The starting design was a 78-residue helical minibinder directed at an R3H domain-containing protein from Gongylonema pulchrum.

Target sequence: MHKNAKDRHMLLQLEEHMIKLVKDPERNSQKFPAMSSYNRMLVHRVAAFFGLDHNVDQNGTAVVVNKTSHTRLFWTCL

Starting design: DFLSFLMSNLGSSPSAEEKFRENAKEGRRHLERVYGPERAERILEKMREAAKEMSPDEVVVMFLLMYLRLERIEKARQ

Folding the sequences together gives this model.
Amino acid sequence: MHKNAKDRHMLLQLEEHMIKLVKDPERNSQKFPAMSSYNRMLVHRVAAFFGLDHNVDQNGTAVVVNKTSHTRLFWTCL
Amino acid sequence: DFLSFLMSNLGSSPSAEEKFRENAKEGRRHLERVYGPERAERILEKMREAAKEMSPDEVVVMFLLMYLRLERIEKARQ
Repeated sequence: MHKNAKDRHMLLQLEEHMIKLVKDPERNSQKFPAMSSYNRMLVHRVAAFFGLDHNVDQNGTAVVVNKTSHTRLFWTCL
Repeated sequence: DFLSFLMSNLGSSPSAEEKFRENAKEGRRHLERVYGPERAERILEKMREAAKEMSPDEVVVMFLLMYLRLERIEKARQ
């Protein structure tokens, strides 16, 4: 119940940020705030779905995603 | 619930085709409830074609994001 609500919120936020990044021709990367290893796993999985590269920062707590030649907007094209 | 099932599928080793098959049964029922059978079938066919180029985790994320979109639509109708 509460865990599903947190995951639901996180996934919706991640999708919104990824879509905004992909649609913005002036930006090529997005750094996400420091977060738990579980939430970083969610960032990695969602980034992969959008065809974005994903790396952690020097401290291993924040994920940075970057556009690639494979970056795509799957749902907006359906 | 289906969200919990999808979250538990992240990180598993089965193929993308197997992941699609596992998630498509409940996904179809959900799409049909929101869009009707004809549109649901068209959406699933596009998802099936896309899944051929996805990793297993990418397929699970595809269904996660679809689920969240459909859930929001259904709540707005109540």

Everything said here about structures and binding comes from computational prediction, not measurement.

The binder's fourth helix supplied most of the interface. Its Val61, Met62, Leu64, Leu65, Met66 and Leu68 covered a largely hydrophobic target surface that included Leu11, Leu12, Val46, Phe49 and Trp75. Along the same helix, Asp57, Arg69 and Glu71 formed salt bridges with target Arg45, Glu15 and Arg8, respectively. The binder's first helix lay against target Asn4, Asp7, Arg8 and Leu42, while its third met target Phe74, Trp75 and Leu78.

Each design was built on the best one so far, the incumbent, and compared with it.

## Position 67

With arginine in place of Tyr67, the design was predicted to come out behind the incumbent. This fourth-helix tyrosine had only grazed target Arg8, and the arginine found no lasting partner. Binder Met47 and Met62 also lost target Trp75, and Met7 lost target Asp7. The tyrosine may have helped position those side chains indirectly.

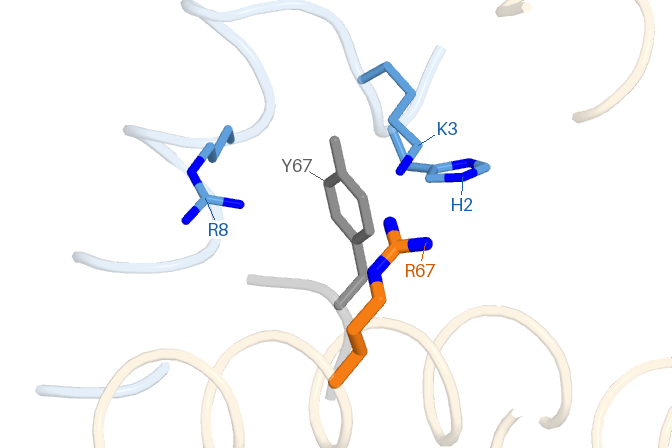
Arginine in place of Tyr67 near target His2, Lys3 and Arg8, with the old side chain gray, the new one orange and target residues blue. The close-ups each come from a single predicted structure, whose polar contacts are dashed; the discussion ignores those that don't recur across predictions.

## Position 69

Glutamine in place of Arg69 left predicted affinity about the same. The fourth-helix arginine had paired with target Glu15 and leaned on Trp75, whereas glutamine merely brushed target Leu78. Binder Arg72 took over the bridge to Glu15, which probably compensated. The incumbent stayed.

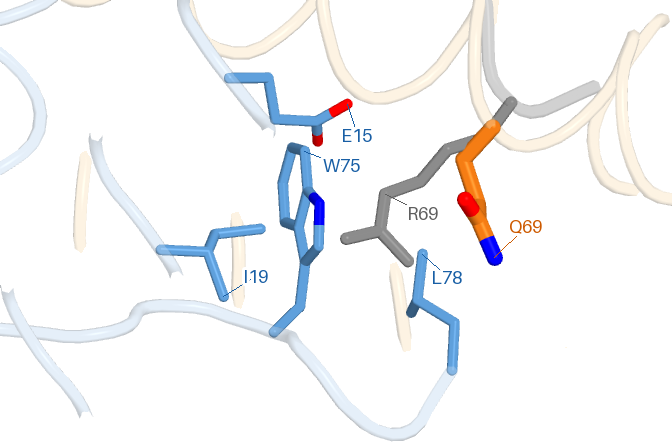
Glutamine in place of Arg69, with target Glu15, Ile19, Trp75 and Leu78.

## Position 68

Serine in place of Leu68 was expected to weaken the complex. Leucine had reached from the fourth helix to target Arg8, Leu11 and Leu12, but the small, polar serine kept only Leu12. The binder's N-terminal segment lost contacts too, and gains elsewhere apparently could not replace the missing hydrophobic cover.

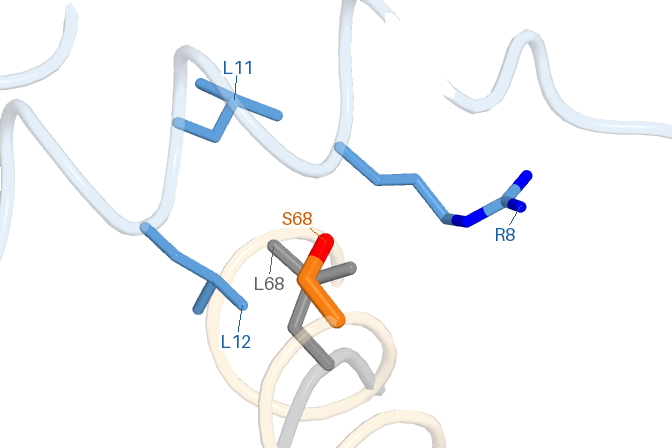
Serine in place of Leu68, with target Arg8, Leu11 and Leu12.

## Positions 47 and 57

Weaker binding was computed for valine in place of Met47 together with glycine in place of Asp57. On the third helix, the shorter valine kept target Trp75 but lost Phe74. On the fourth, glycine gave up the salt bridge to target Arg45, although binder Leu10 gained a backbone hydrogen bond to that arginine. Either loss could have been responsible.

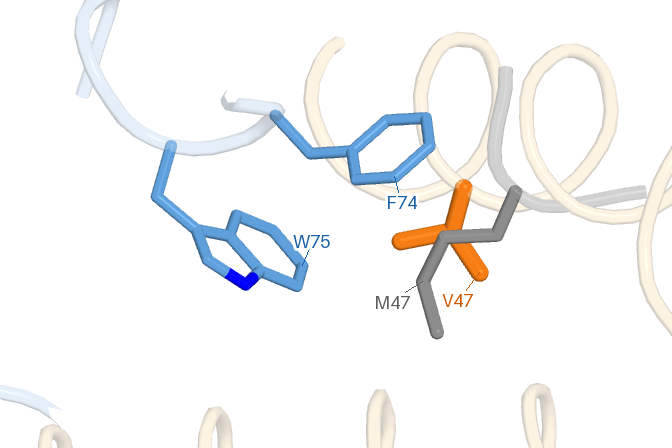
Valine in place of Met47, with target Phe74 and Trp75.

## Positions 54 and 61

With valine in place of Met54 and alanine in place of Val61, predicted binding fell sharply. No reliable bound arrangement emerged, so the new contacts could not be read. Met54, in a loop, had touched target Phe49, and Val61 had nestled among target Arg45, Val46 and Phe49. Shrinking both plausibly hollowed out this patch.

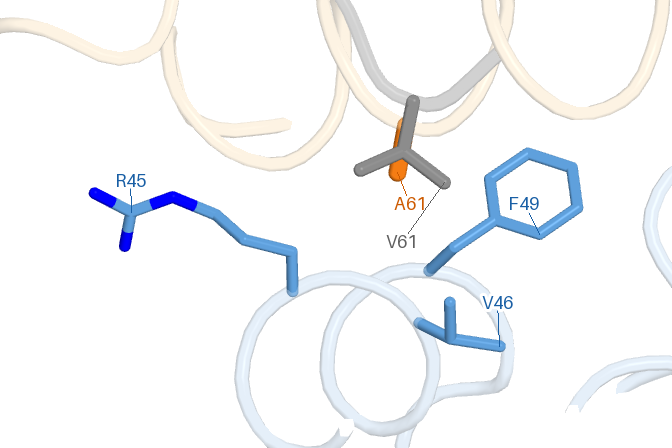
Alanine in place of Val61, with target Arg45, Val46 and Phe49.

## Position 64

Given lysine in place of Leu64, the binder was predicted to hold the target far less strongly. The fourth-helix leucine had rested against target Leu11, and with lysine the complex could not be modelled with confidence. The likely cause was the cost of burying a charge in a hydrophobic contact.

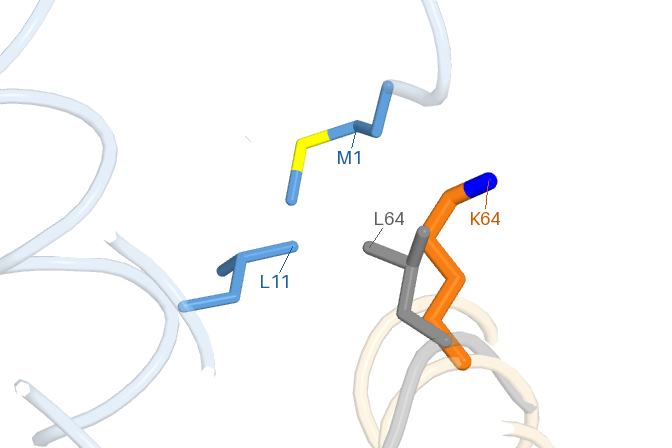
Lysine in place of Leu64, with target Met1 and Leu11.

## Position 19

With methionine in place of Lys19, the design was predicted to come out ahead of the incumbent. Neither side chain at this second-helix position made sustained contact with the target. A salt bridge appeared between binder Arg72 and target Glu15, but the contacts did not show how this edit would produce it. The design became the incumbent.

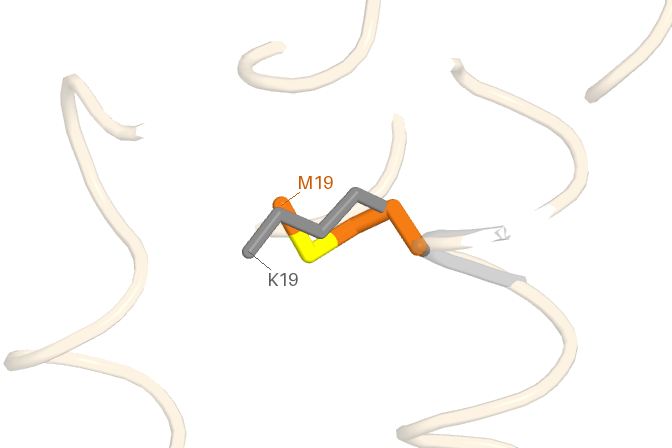
Methionine in place of Lys19, with no target residue near enough to draw.

## Positions 3 and 10

Phenylalanine in place of both Leu3 and Leu10 boosted predicted affinity. On the first helix, Phe3 kept target Asn4 and Arg8 and added Asp7 and Leu11. In the following loop, Phe10 kept target Arg45 but lost Met41. Binder Asp1 traded a hydrogen bond to target Asn4 for a salt bridge to Arg8.

Aromatic rings offer broad surfaces that can lie against arginine side chains, which may have suited both sites, though neither edit was tried alone. Both were carried forward with Met19.

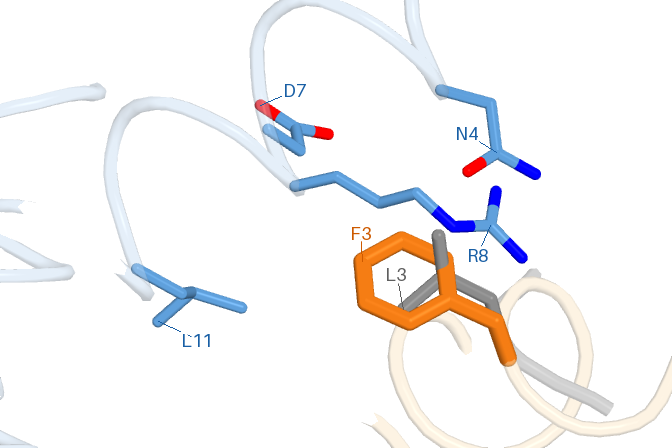
Phenylalanine in place of Leu3, with target Asn4, Asp7, Arg8 and Leu11.

## Positions 66 and 68

Phenylalanine in place of both Met66 and Leu68 was expected to weaken the complex. Phe66 met target Leu78 instead of Trp75, while Phe68 reached the same target Arg8, Leu11 and Leu12 as leucine had. Losing the tryptophan contact or fitting rigid rings into the fourth helix's interface may have been the cost.

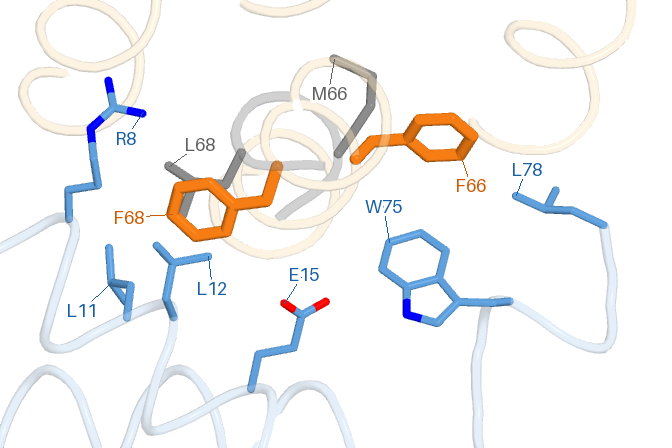
Phenylalanine in place of Leu68 and Met66, with target Arg8, Leu11, Leu12, Glu15, Trp75 and Leu78.

## Positions 7 and 11

Much weaker binding was computed for arginine in place of Met7 with proline in place of Gly11. The first-helix methionine had touched target Asp7, but the arginine sat near the like charge of target Arg45. In the loop, proline lost glycine's glancing contact with Arg45. Binder Asp1 and Phe3 both let go of target Arg8, and Phe3 also left Asp7. Repulsion, a stiffer loop or both may have unsettled this end.

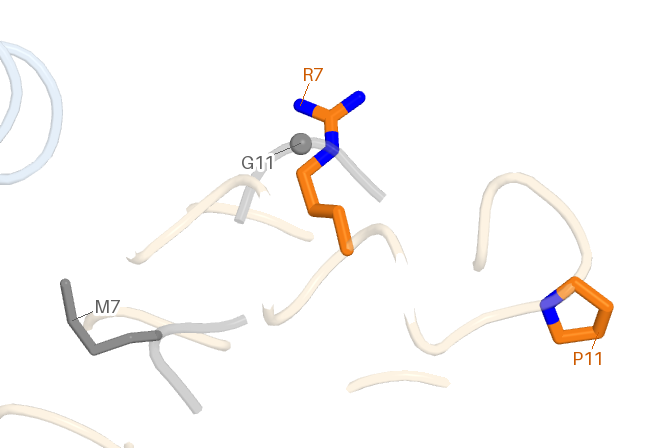
Arginine in place of Met7 and proline in place of Gly11, with the old binder overlaid on the new pose and no target residue near enough to draw.

## Positions 65 and 67

With alanine in place of Leu65 and glutamate in place of Tyr67, predicted binding dropped steeply. Leu65 had lain against target Glu15 and Phe49, and Tyr67 had skimmed Arg8. Neither replacement held a contact, the binder shifted, and its N-terminus lost interactions with target Asn4 and Arg8. Removing the central leucine was a plausible cause, but the earlier result at position 67 suggested that losing tyrosine could also matter.

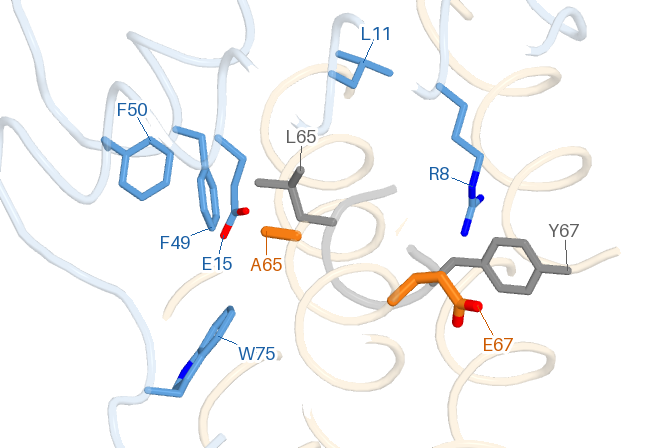
Alanine in place of Leu65 and glutamate in place of Tyr67, with target Arg8, Leu11, Glu15, Phe49, Phe50 and Trp75.

## Positions 10 and 50

Given leucine in place of Phe10 and valine in place of Ala50, the binder was predicted to hold the target less strongly. Leucine still touched target Arg45, while the third-helix valine lost alanine's contact with target Phe74. The branched side chain may have fitted poorly, or the ring at position 10 may have been missed.

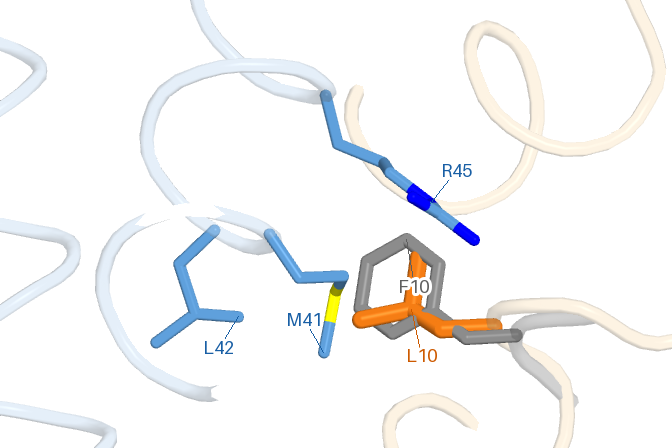
Leucine in place of Phe10, with target Met41, Leu42 and Arg45.

## Position 9

With glycine in place of Asn9, the design was predicted to come out level with the incumbent. Neither residue engaged the target, and the end of the first helix seemed to tolerate the added flexibility. Asn9 stayed.

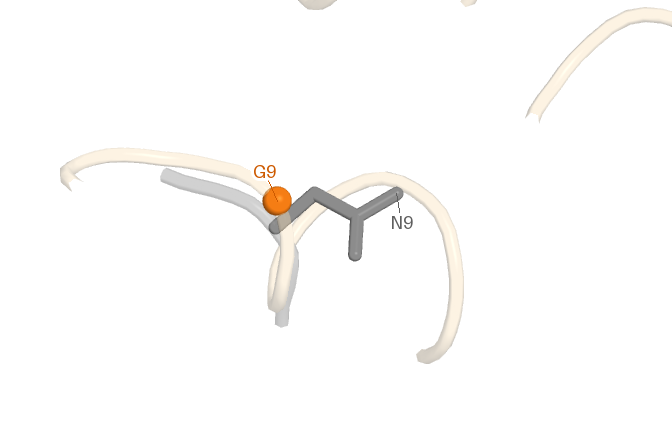
Glycine in place of Asn9, with no target residue near enough to draw.

## Positions 49 and 75

Arginine in place of both Glu49 and Lys75 spared predicted affinity. These binder positions, on the third and fourth helices, had no regular target partner before or after, which probably explained why even a charge reversal was tolerated. Binder Lys46 gained a contact with target Phe74, but the incumbent stayed.

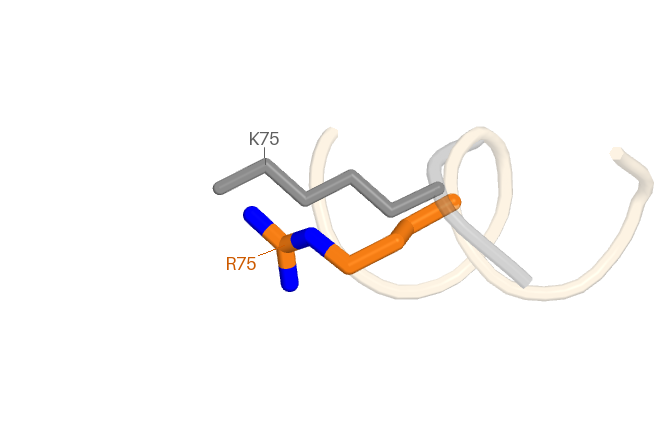
Arginine in place of Lys75, with no target residue near enough to draw.

## Positions 10 and 66

Leucine in place of both Phe10 and Met66 was expected to weaken the complex. The two positions still touched target Arg45 and Trp75, respectively, so the contacts did not explain the decline. Both designs that restored Leu10 had fallen behind, hinting that the ring mattered, but each carried another edit.

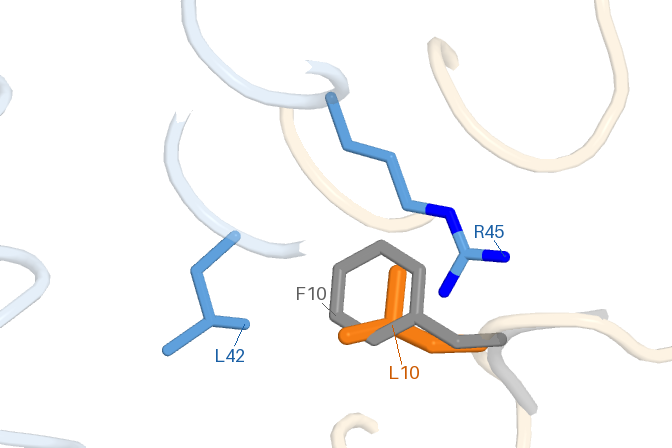
Leucine in place of Phe10, with target Leu42 and Arg45.

## Position 54

Essentially unaltered binding was computed for leucine in place of Met54. The loop residue kept target Phe49 and added Phe74, suggesting that a similarly sized hydrophobic side chain served equally well. Met54 stayed.

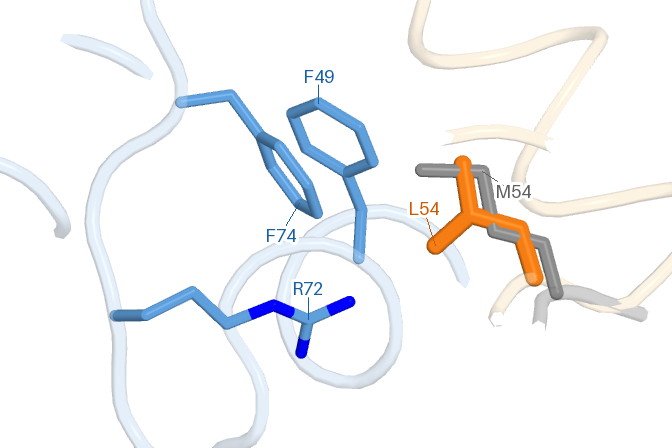
Leucine in place of Met54, with target Phe49, Arg72 and Phe74.

## The overall best design

The best design carried methionine in place of Lys19 and phenylalanine in place of Leu3 and Leu10. It was predicted to bind far better than the start, with a confidently modelled interface.

Final design: DFFSFLMSNFGSSPSAEEMFRENAKEGRRHLERVYGPERAERILEKMREAAKEMSPDEVVVMFLLMYLRLERIEKARQ

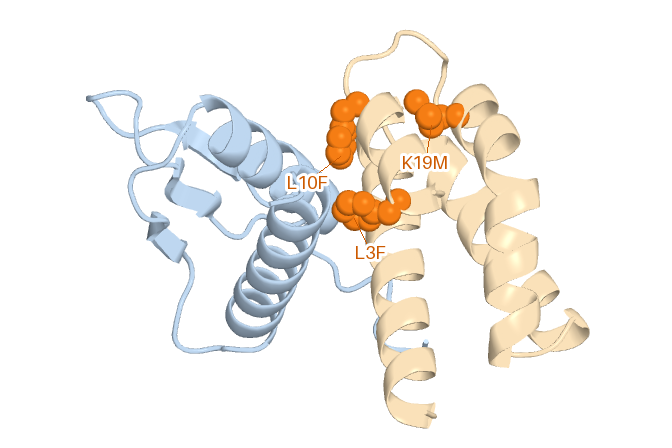
The whole final complex, with the target pale blue, the binder pale orange and side chains that differ from the start as orange spheres.

The predictions favored a hydrophobic face on the binder's fourth helix: Val61 and Leu65 against target Phe49, Met66 against Trp75, and Leu64 and Leu68 toward Leu11. Methionine or leucine suited binder position 54. At the N-terminal end, they favored the pair of Phe3 and Phe10, beside target Arg8 and Arg45. Acidic binder residues complemented those arginines, with Asp1 and Glu71 at Arg8 and Asp57 at Arg45. Binder Tyr67 and Met19 were worth keeping despite little or no direct contact, while positions 9, 49, 69 and 75 tolerated the edits tried.

The predictions disfavored charge at binder position 64 and a small polar residue at 68. On the less certain evidence of paired edits, they also argued against shrinking Val61 or Leu65, removing the acid at 57, putting rings at both 66 and 68, or bringing a positive charge close to target Arg45.